# Reading the interface between a minibinder and a SnoaL-like protein

Target, a SnoaL-like domain-containing protein (possibly one domain of it): MTDDTEIRAVIDRWIASIQACDLDGVTAAHTEDIVLFDVPIPYDGLRGIEQYRASWPDLFAYLRSGAVLELVELDVTAGDTVAFARGLMRLGTPEDIAADPDKRLRTTIGLRKVGGEWLIAHEHHSLPQT

Starting minibinder, 66 residues: SIFDEIEAGAKKKGLDATLDRNHYVEEDNKLYFFVKDEKGRVIVVIYDLDTKEVTVKYLFGEEEFQ

The target's site comprises helical residues P57 to Y62, R64, S65 and D96, strand residue L91, and loop residues V39, P40, I41 and L127. The binder meets it with a β-sheet and adjoining loops.

All structures and binding outcomes here are computed rather than measured. Each variant is built on and compared with the reference, the best design so far, and its mutations are kept only where stated. Mutations always belong to the binder.

## 1. E27K and V42M

Problem: Is the E27K/V42M variant predicted to bind better or worse than the starting design?

Solution: Much worse; predicted binding drops sharply. In the reference, binder E27 on strand 1 forms a salt bridge with target R64, and binder V42 on strand 3 rests against target Y62. The variant cannot be placed with confidence. Lysine might repel R64 and methionine might crowd Y62, but their effects cannot be separated.

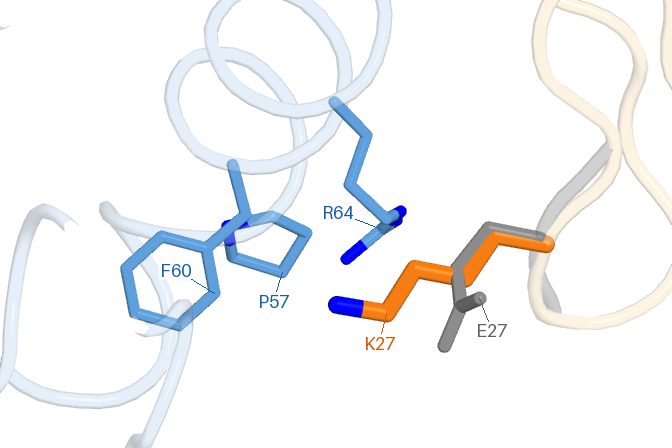
E27K near target P57, F60 and R64, with the variant laid onto the earlier pose, the old side chain gray, the new one orange and target residues blue. These views use one predicted model apiece and draw its polar contacts as dashes; only those that persist from model to model count as bonds in the text.

## 2. Y32F and F34Y

Problem: What happens to modelled binding when the binder carries Y32F and F34Y?

Solution: It deteriorates greatly. On the reference's strand 2, Y32 hydrogen-bonds to target D58, while F34 lies against target A61, Y62 and S65. The mutations remove a bonding hydroxyl from one ring and add a hydroxyl to the closely packed other. Either could be costly, and no reliable pose emerges to show which.

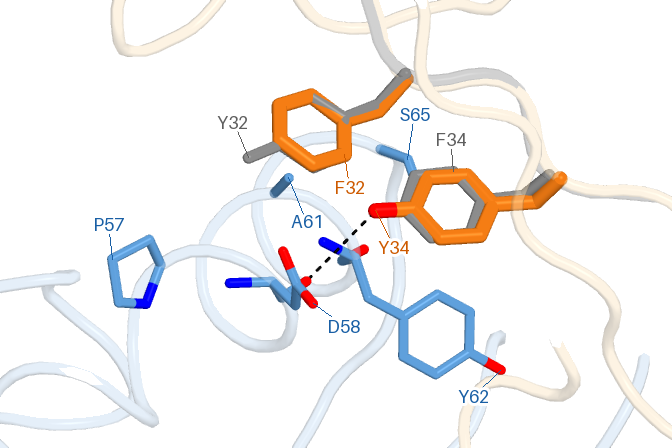
Y32F and F34Y with target P57, D58, A61, Y62 and S65.

## 3. L59K

Problem: Does L59K make the predicted association less stable?

Solution: Yes, it becomes less stable. The binder's loop residue L59 packs against target D58 and Y62. Lysine keeps only the Y62 contact, despite D58's opposite charge. Binder E27 and D28 gain contact with target P57, but binder V42 loses its packing with Y62, and K36 with target D96. This position appears to prefer a nonpolar side chain.

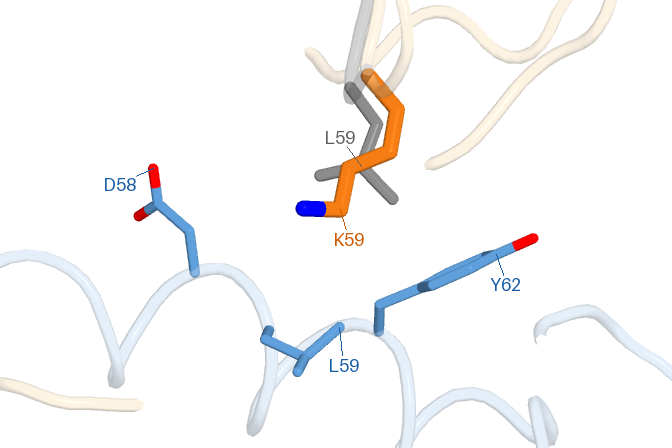
L59K beside target D58, L59 and Y62.

## 4. I46R

Problem: Should the I46R variant be expected to bind better or worse than the reference?

Solution: Neither; the prediction is about the same. Binder I46, on strand 3, only grazes target D58, whereas arginine forms a salt bridge with it. However, binder Y32 loses its hydrogen bond to D58, and binder K36 and F60 lose some packing. The new bridge may simply trade one interaction for others.

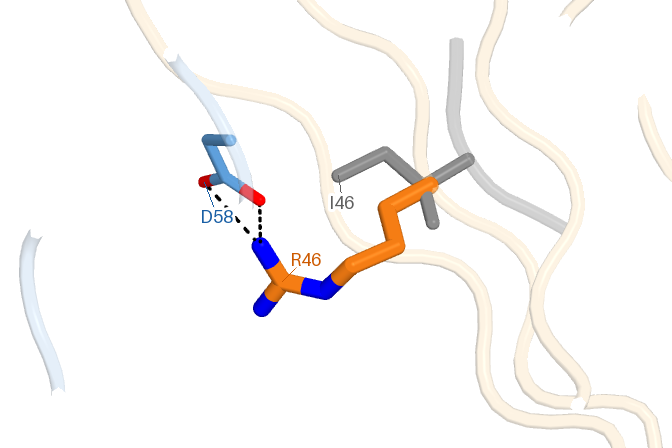
I46R beside target D58.

## 5. E27A and E64Q

Problem: How does predicted binding respond to E27A together with E64Q?

Solution: It improves, and this variant becomes the reference. Alanine gives up the salt bridge to target R64 and hardly reaches that residue. Binder loop position 64 brushes target I41 both before and after. The contacts do not explain the gain, and neither mutation can take sole credit, but the bridge is evidently dispensable.

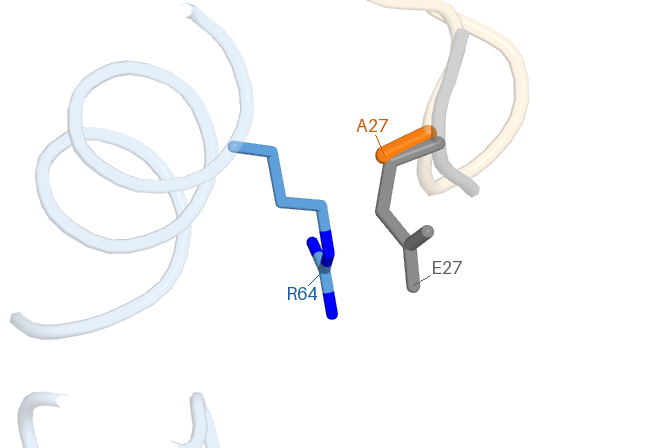
E27A beside target R64.

## 6. Y32W

Problem: Is the modelled complex less stable with Y32W?

Solution: No, stability is about the same. Like tyrosine, tryptophan hydrogen-bonds to target D58 and covers target A61, while its other packing moves from D58 to P57. An aromatic ring bearing a hydrogen-bond donor seems to suit binder position 32 in either form.

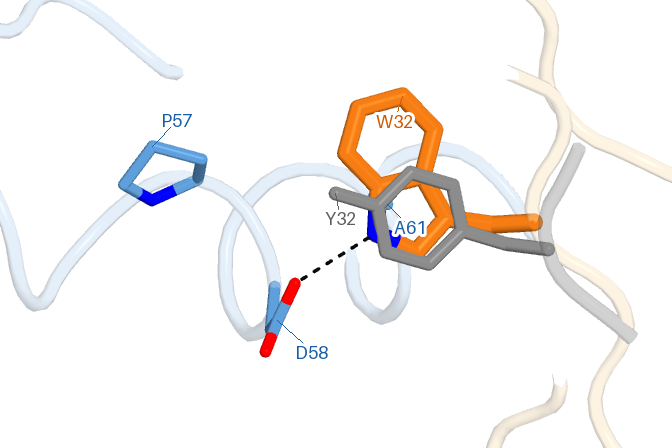
Y32W with target P57, D58 and A61.

## 7. F60Q

Problem: Does the F60Q variant bind better or worse in the prediction?

Solution: Far worse; predicted binding falls steeply. The binder's F60 extends from a loop to pack against target Y62, L91 and L127. Glutamine makes only faint contact with the two leucines. A flexible, polar amide is probably a poor substitute for a ring in this hydrophobic patch.

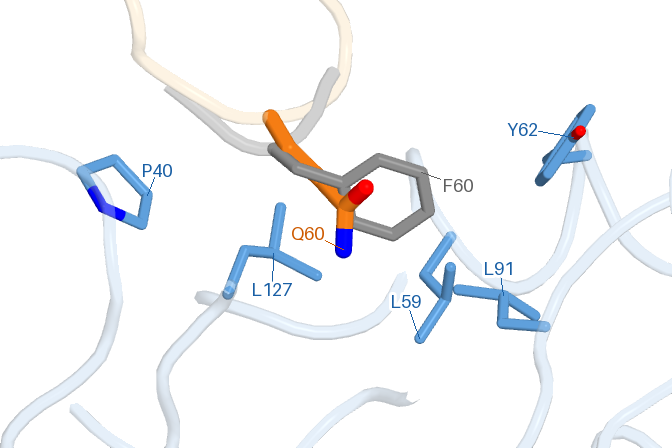
F60Q among target P40, L59, Y62, L91 and L127.

## 8. V25N and F34W

Problem: What do V25N and F34W do to computed binding?

Solution: It deteriorates severely. Binder V25, on strand 1, sits against target A61, R64 and S65. Asparagine hydrogen-bonds to the A61 backbone but keeps only the packing with S65. Tryptophan retains F34's partners, target A61, Y62 and S65, while binder F60 loses target L127. Lost nonpolar contact, an oversized ring or both could be responsible.

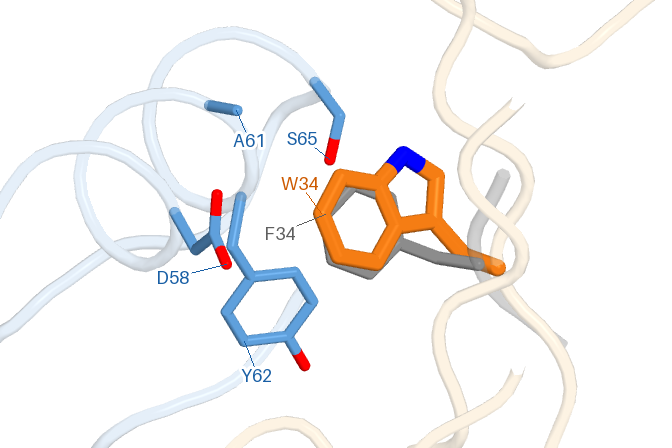
F34W with target D58, A61, Y62 and S65.

## 9. K36H and F60Y

Problem: Are K36H and F60Y predicted to destabilize the association?

Solution: Yes, it becomes much less stable. On binder strand 2, histidine replaces K36's salt bridge to target D96 with a hydrogen bond. Tyrosine at binder position 60 keeps target L127 but exchanges Y62 and L91 for V39 and L105. Its hydroxyl may force the ring to relocate, though the lost charge pair could also contribute.

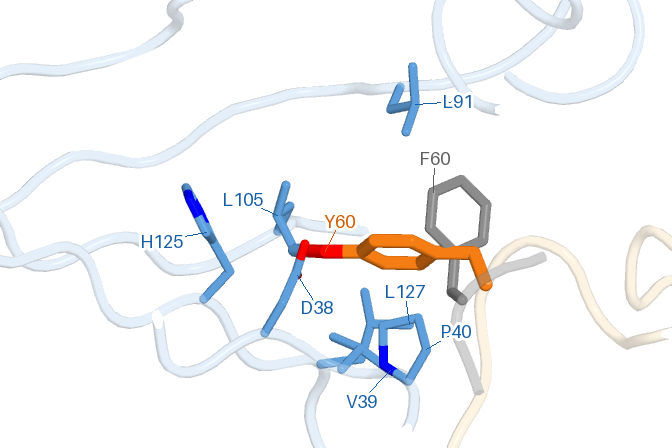
F60Y among target V39, P40, L91, L105 and L127.

## 10. F60V

Problem: Would the F60V variant be expected to bind better or worse than the reference?

Solution: Worse; expected binding drops. Where binder F60 packs against target Y62, L91 and L127, valine merely skims V39 and L127. Valine is nonpolar but short, which suggests that this patch needs reach and bulk as well as hydrophobicity.

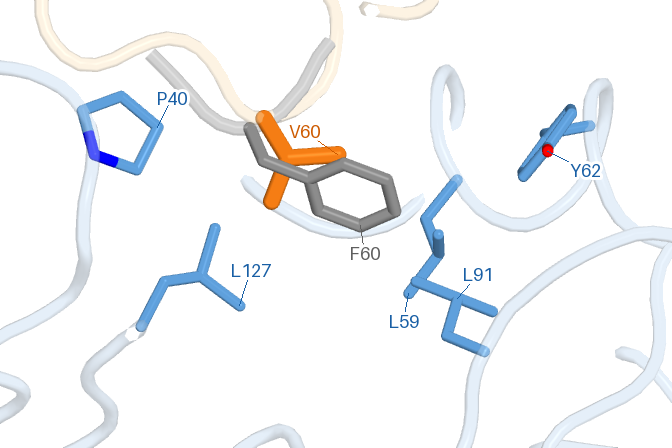
F60V among target P40, L59, Y62, L91 and L127.

## 11. D50K

Problem: What happens to predicted binding when the binder carries D50K?

Solution: It deteriorates. Neither aspartate nor lysine at this binder loop position makes lasting contact with the target, so the contacts offer no explanation. The charge reversal might disturb the loop or alter longer-range electrostatics.

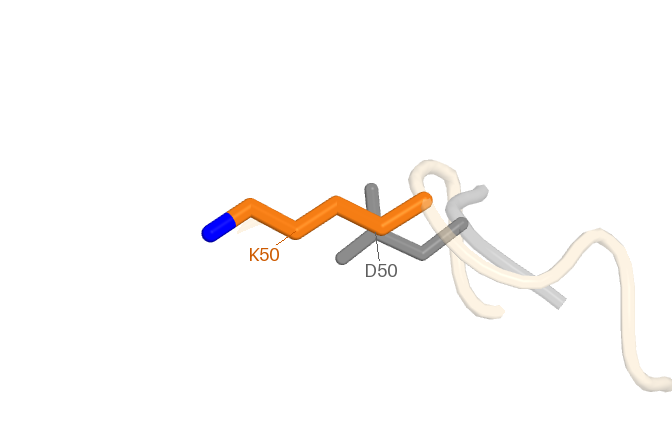
D50K, with no target residue close enough to be drawn.

## 12. F34Y and I46L

Problem: Do F34Y and I46L lower the computed stability of the complex?

Solution: Yes, by a large margin. Tyrosine preserves binder F34's packing against target A61, Y62 and S65, and adds hydrogen bonds to the backbone of target D58 and Y62. Leucine loses binder I46's light touch on D58. The added bonds may not repay the cost of burying a hydroxyl. F34Y also appears in the poorly performing variant 2, making it a suspect, although it is never tested alone.

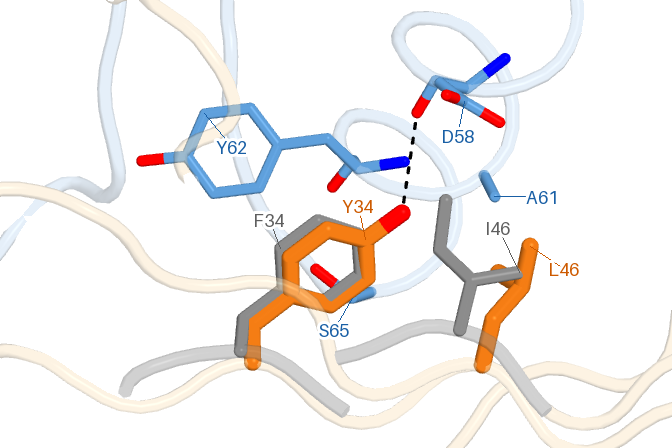
F34Y and I46L with target D58, A61, Y62 and S65.

## 13. A27Q

Problem: Is the A27Q variant predicted to bind better or worse than the reference?

Solution: Better; predicted binding improves, and this variant, which retains E64Q, becomes the reference. Binder A27 scarcely reaches target R64. Glutamine hydrogen-bonds to R64 and to the backbone of target P57, and lies against target A61. Its amide can both donate and accept hydrogen bonds, so it can serve a backbone carbonyl and an arginine together. That probably explains the gain.

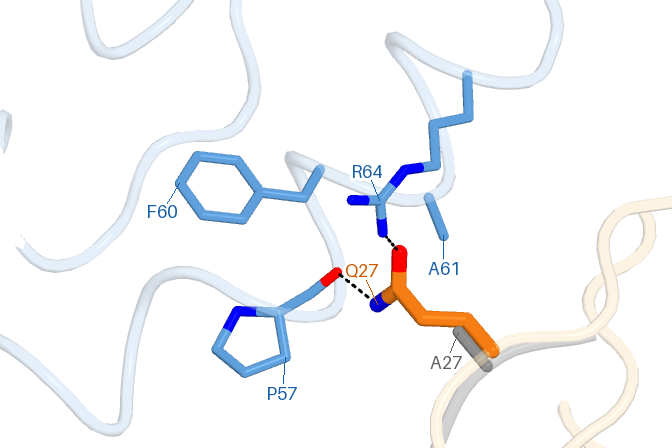
A27Q with target P57, F60, A61 and R64.

## 14. L59F

Problem: How does modelled binding change with L59F?

Solution: It stays about level. Phenylalanine keeps the binder leucine's contacts with target D58 and Y62 and also reaches target L59. Next door, binder F60 loses its packing with Y62. The larger nonpolar group seems to fit, but its gain may come at its neighbour's expense.

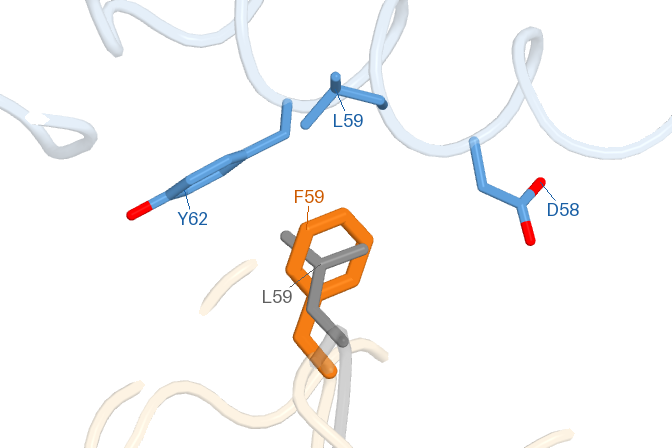
L59F beside target D58, L59 and Y62.

## 15. L59N and F60V

Problem: Do L59N and F60V make the predicted association less stable?

Solution: Yes, far less stable. In the reference, these binder loop residues together cover target D58, Y62, L91 and L127. Neither replacement holds a consistent contact, and the binder shifts on the target. F60V alone costs less on an earlier reference, suggesting that the two hydrophobic residues share the work of anchoring the loop.

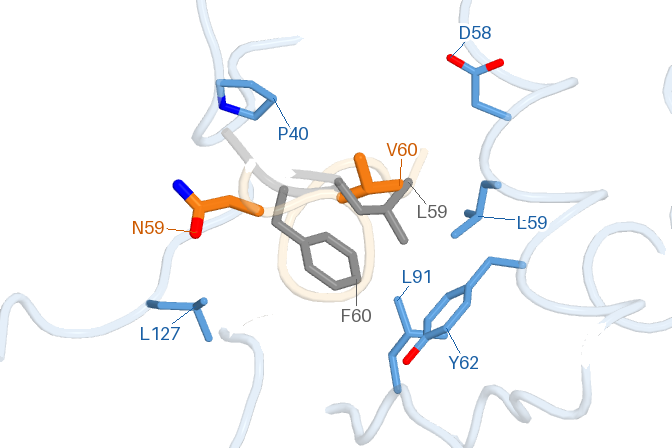
L59N and F60V with target D58, L59, Y62, L91 and L127.

## 16. K36E and E62M

Problem: Does the K36E/E62M variant bind better or worse in the prediction?

Solution: Worse; predicted binding drops. Binder K36's salt bridge gives way to a glutamate close to the similarly charged target D96. In the binder loop, E62 grazes target L127, while methionine grazes V39, I41 and Y43. Charge repulsion is a plausible cause, though E62M may play a part.

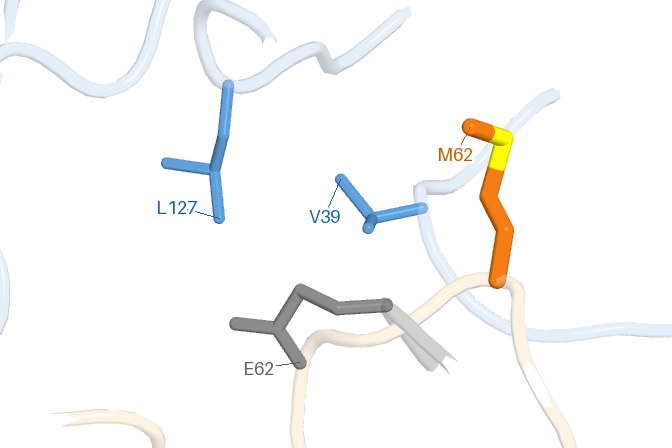
E62M near target V39 and L127.

## 17. L59Q and G61M

Problem: What becomes of computed binding with L59Q and G61M?

Solution: It deteriorates sharply. Glutamine trades binder L59's packing against target D58 and Y62 for a hydrogen bond to the D58 backbone. Methionine, like binder G61, only brushes target V39 and P40. The loss fits a preference for nonpolar packing at binder position 59, but replacing the flexible glycine could also strain the loop.

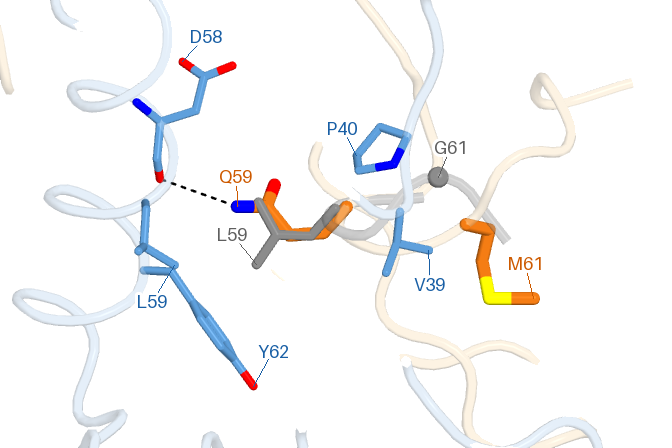
L59Q and G61M with target V39, P40, D58, L59 and Y62.

## 18. F34L

Problem: Is the association expected to be less stable with F34L?

Solution: Yes, expected stability falls. Leucine still meets target A61 and Y62 but loses the contact that binder F34 makes with target S65. Binder K57 gains packing against target D58, without making up the difference. The flat phenyl ring probably covers this stretch of helix more fully.

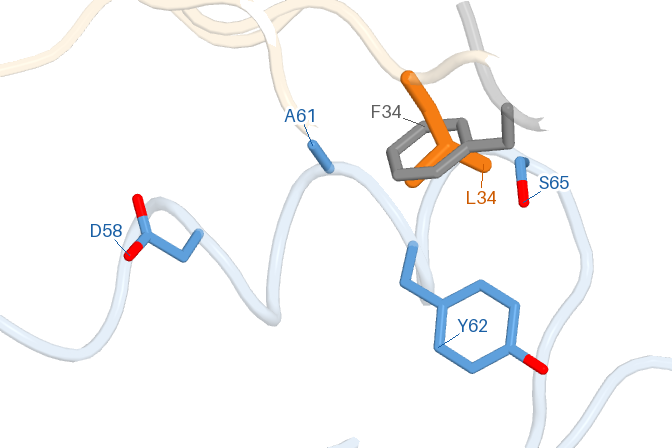
F34L with target D58, A61, Y62 and S65.

## 19. K36R and G61E

Problem: Is the K36R/G61E variant predicted to bind better or worse than the reference?

Solution: Neither; it is about the same. Arginine preserves the salt bridge to target D96, and glutamate, like binder G61, makes only slight contact with target V39 and P40. Binder E62 and Q64 gain packing against target V39 and I41 respectively, while binder L59 loses target D58. Either positive side chain appears to serve at binder position 36, and glycine is not essential at 61.

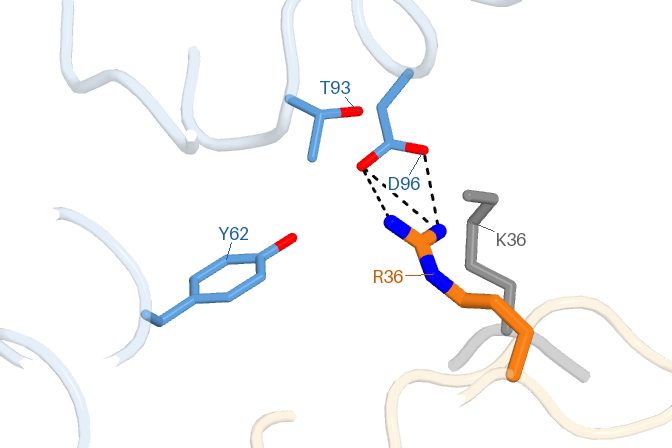
K36R with target Y62, T93 and D96.

## What this target wants from a binder

The best design is variant 13, which differs from the start by E27Q and E64Q. It is predicted to bind far better than the starting design, and its interface is modelled with confidence.

Final sequence: SIFDEIEAGAKKKGLDATLDRNHYVEQDNKLYFFVKDEKGRVIVVIYDLDTKEVTVKYLFGEEQFQ

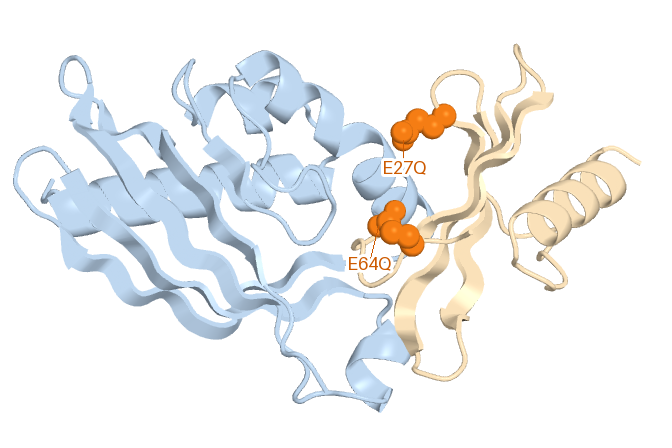
The final complex, with the target pale blue, the binder pale orange and the side chains that differ from the start as orange spheres.

The predictions favor a hydrophobic core around target Y62. Phenylalanine does best of the residues tried at binder position 34, against target A61, Y62 and S65, and at position 60, against target Y62, L91 and L127. Binder position 59 accepts leucine or phenylalanine. Binder V25 and V42 add nonpolar packing, although neither is tested alone.

Around this core, the predictions favor well-matched polar groups on the binder: glutamine at 27 for target P57 and R64, tyrosine or tryptophan at 32 for target D58, and lysine or arginine at 36 for target D96. Binder H23 bonds to the backbone of target S65 and binder K57 pairs with target D58, but neither is varied.

The predictions argue against smaller side chains at binder positions 34 and 60, polar ones at 59 and 60, and lysine at 50. With less certainty, because the mutations come in pairs, they also discourage tyrosine or tryptophan at 34, tyrosine at 60, a positive charge facing target R64 and a negative charge facing target D96. An added hydrogen bond or salt bridge is no guarantee of better predicted binding, especially when existing packing is lost.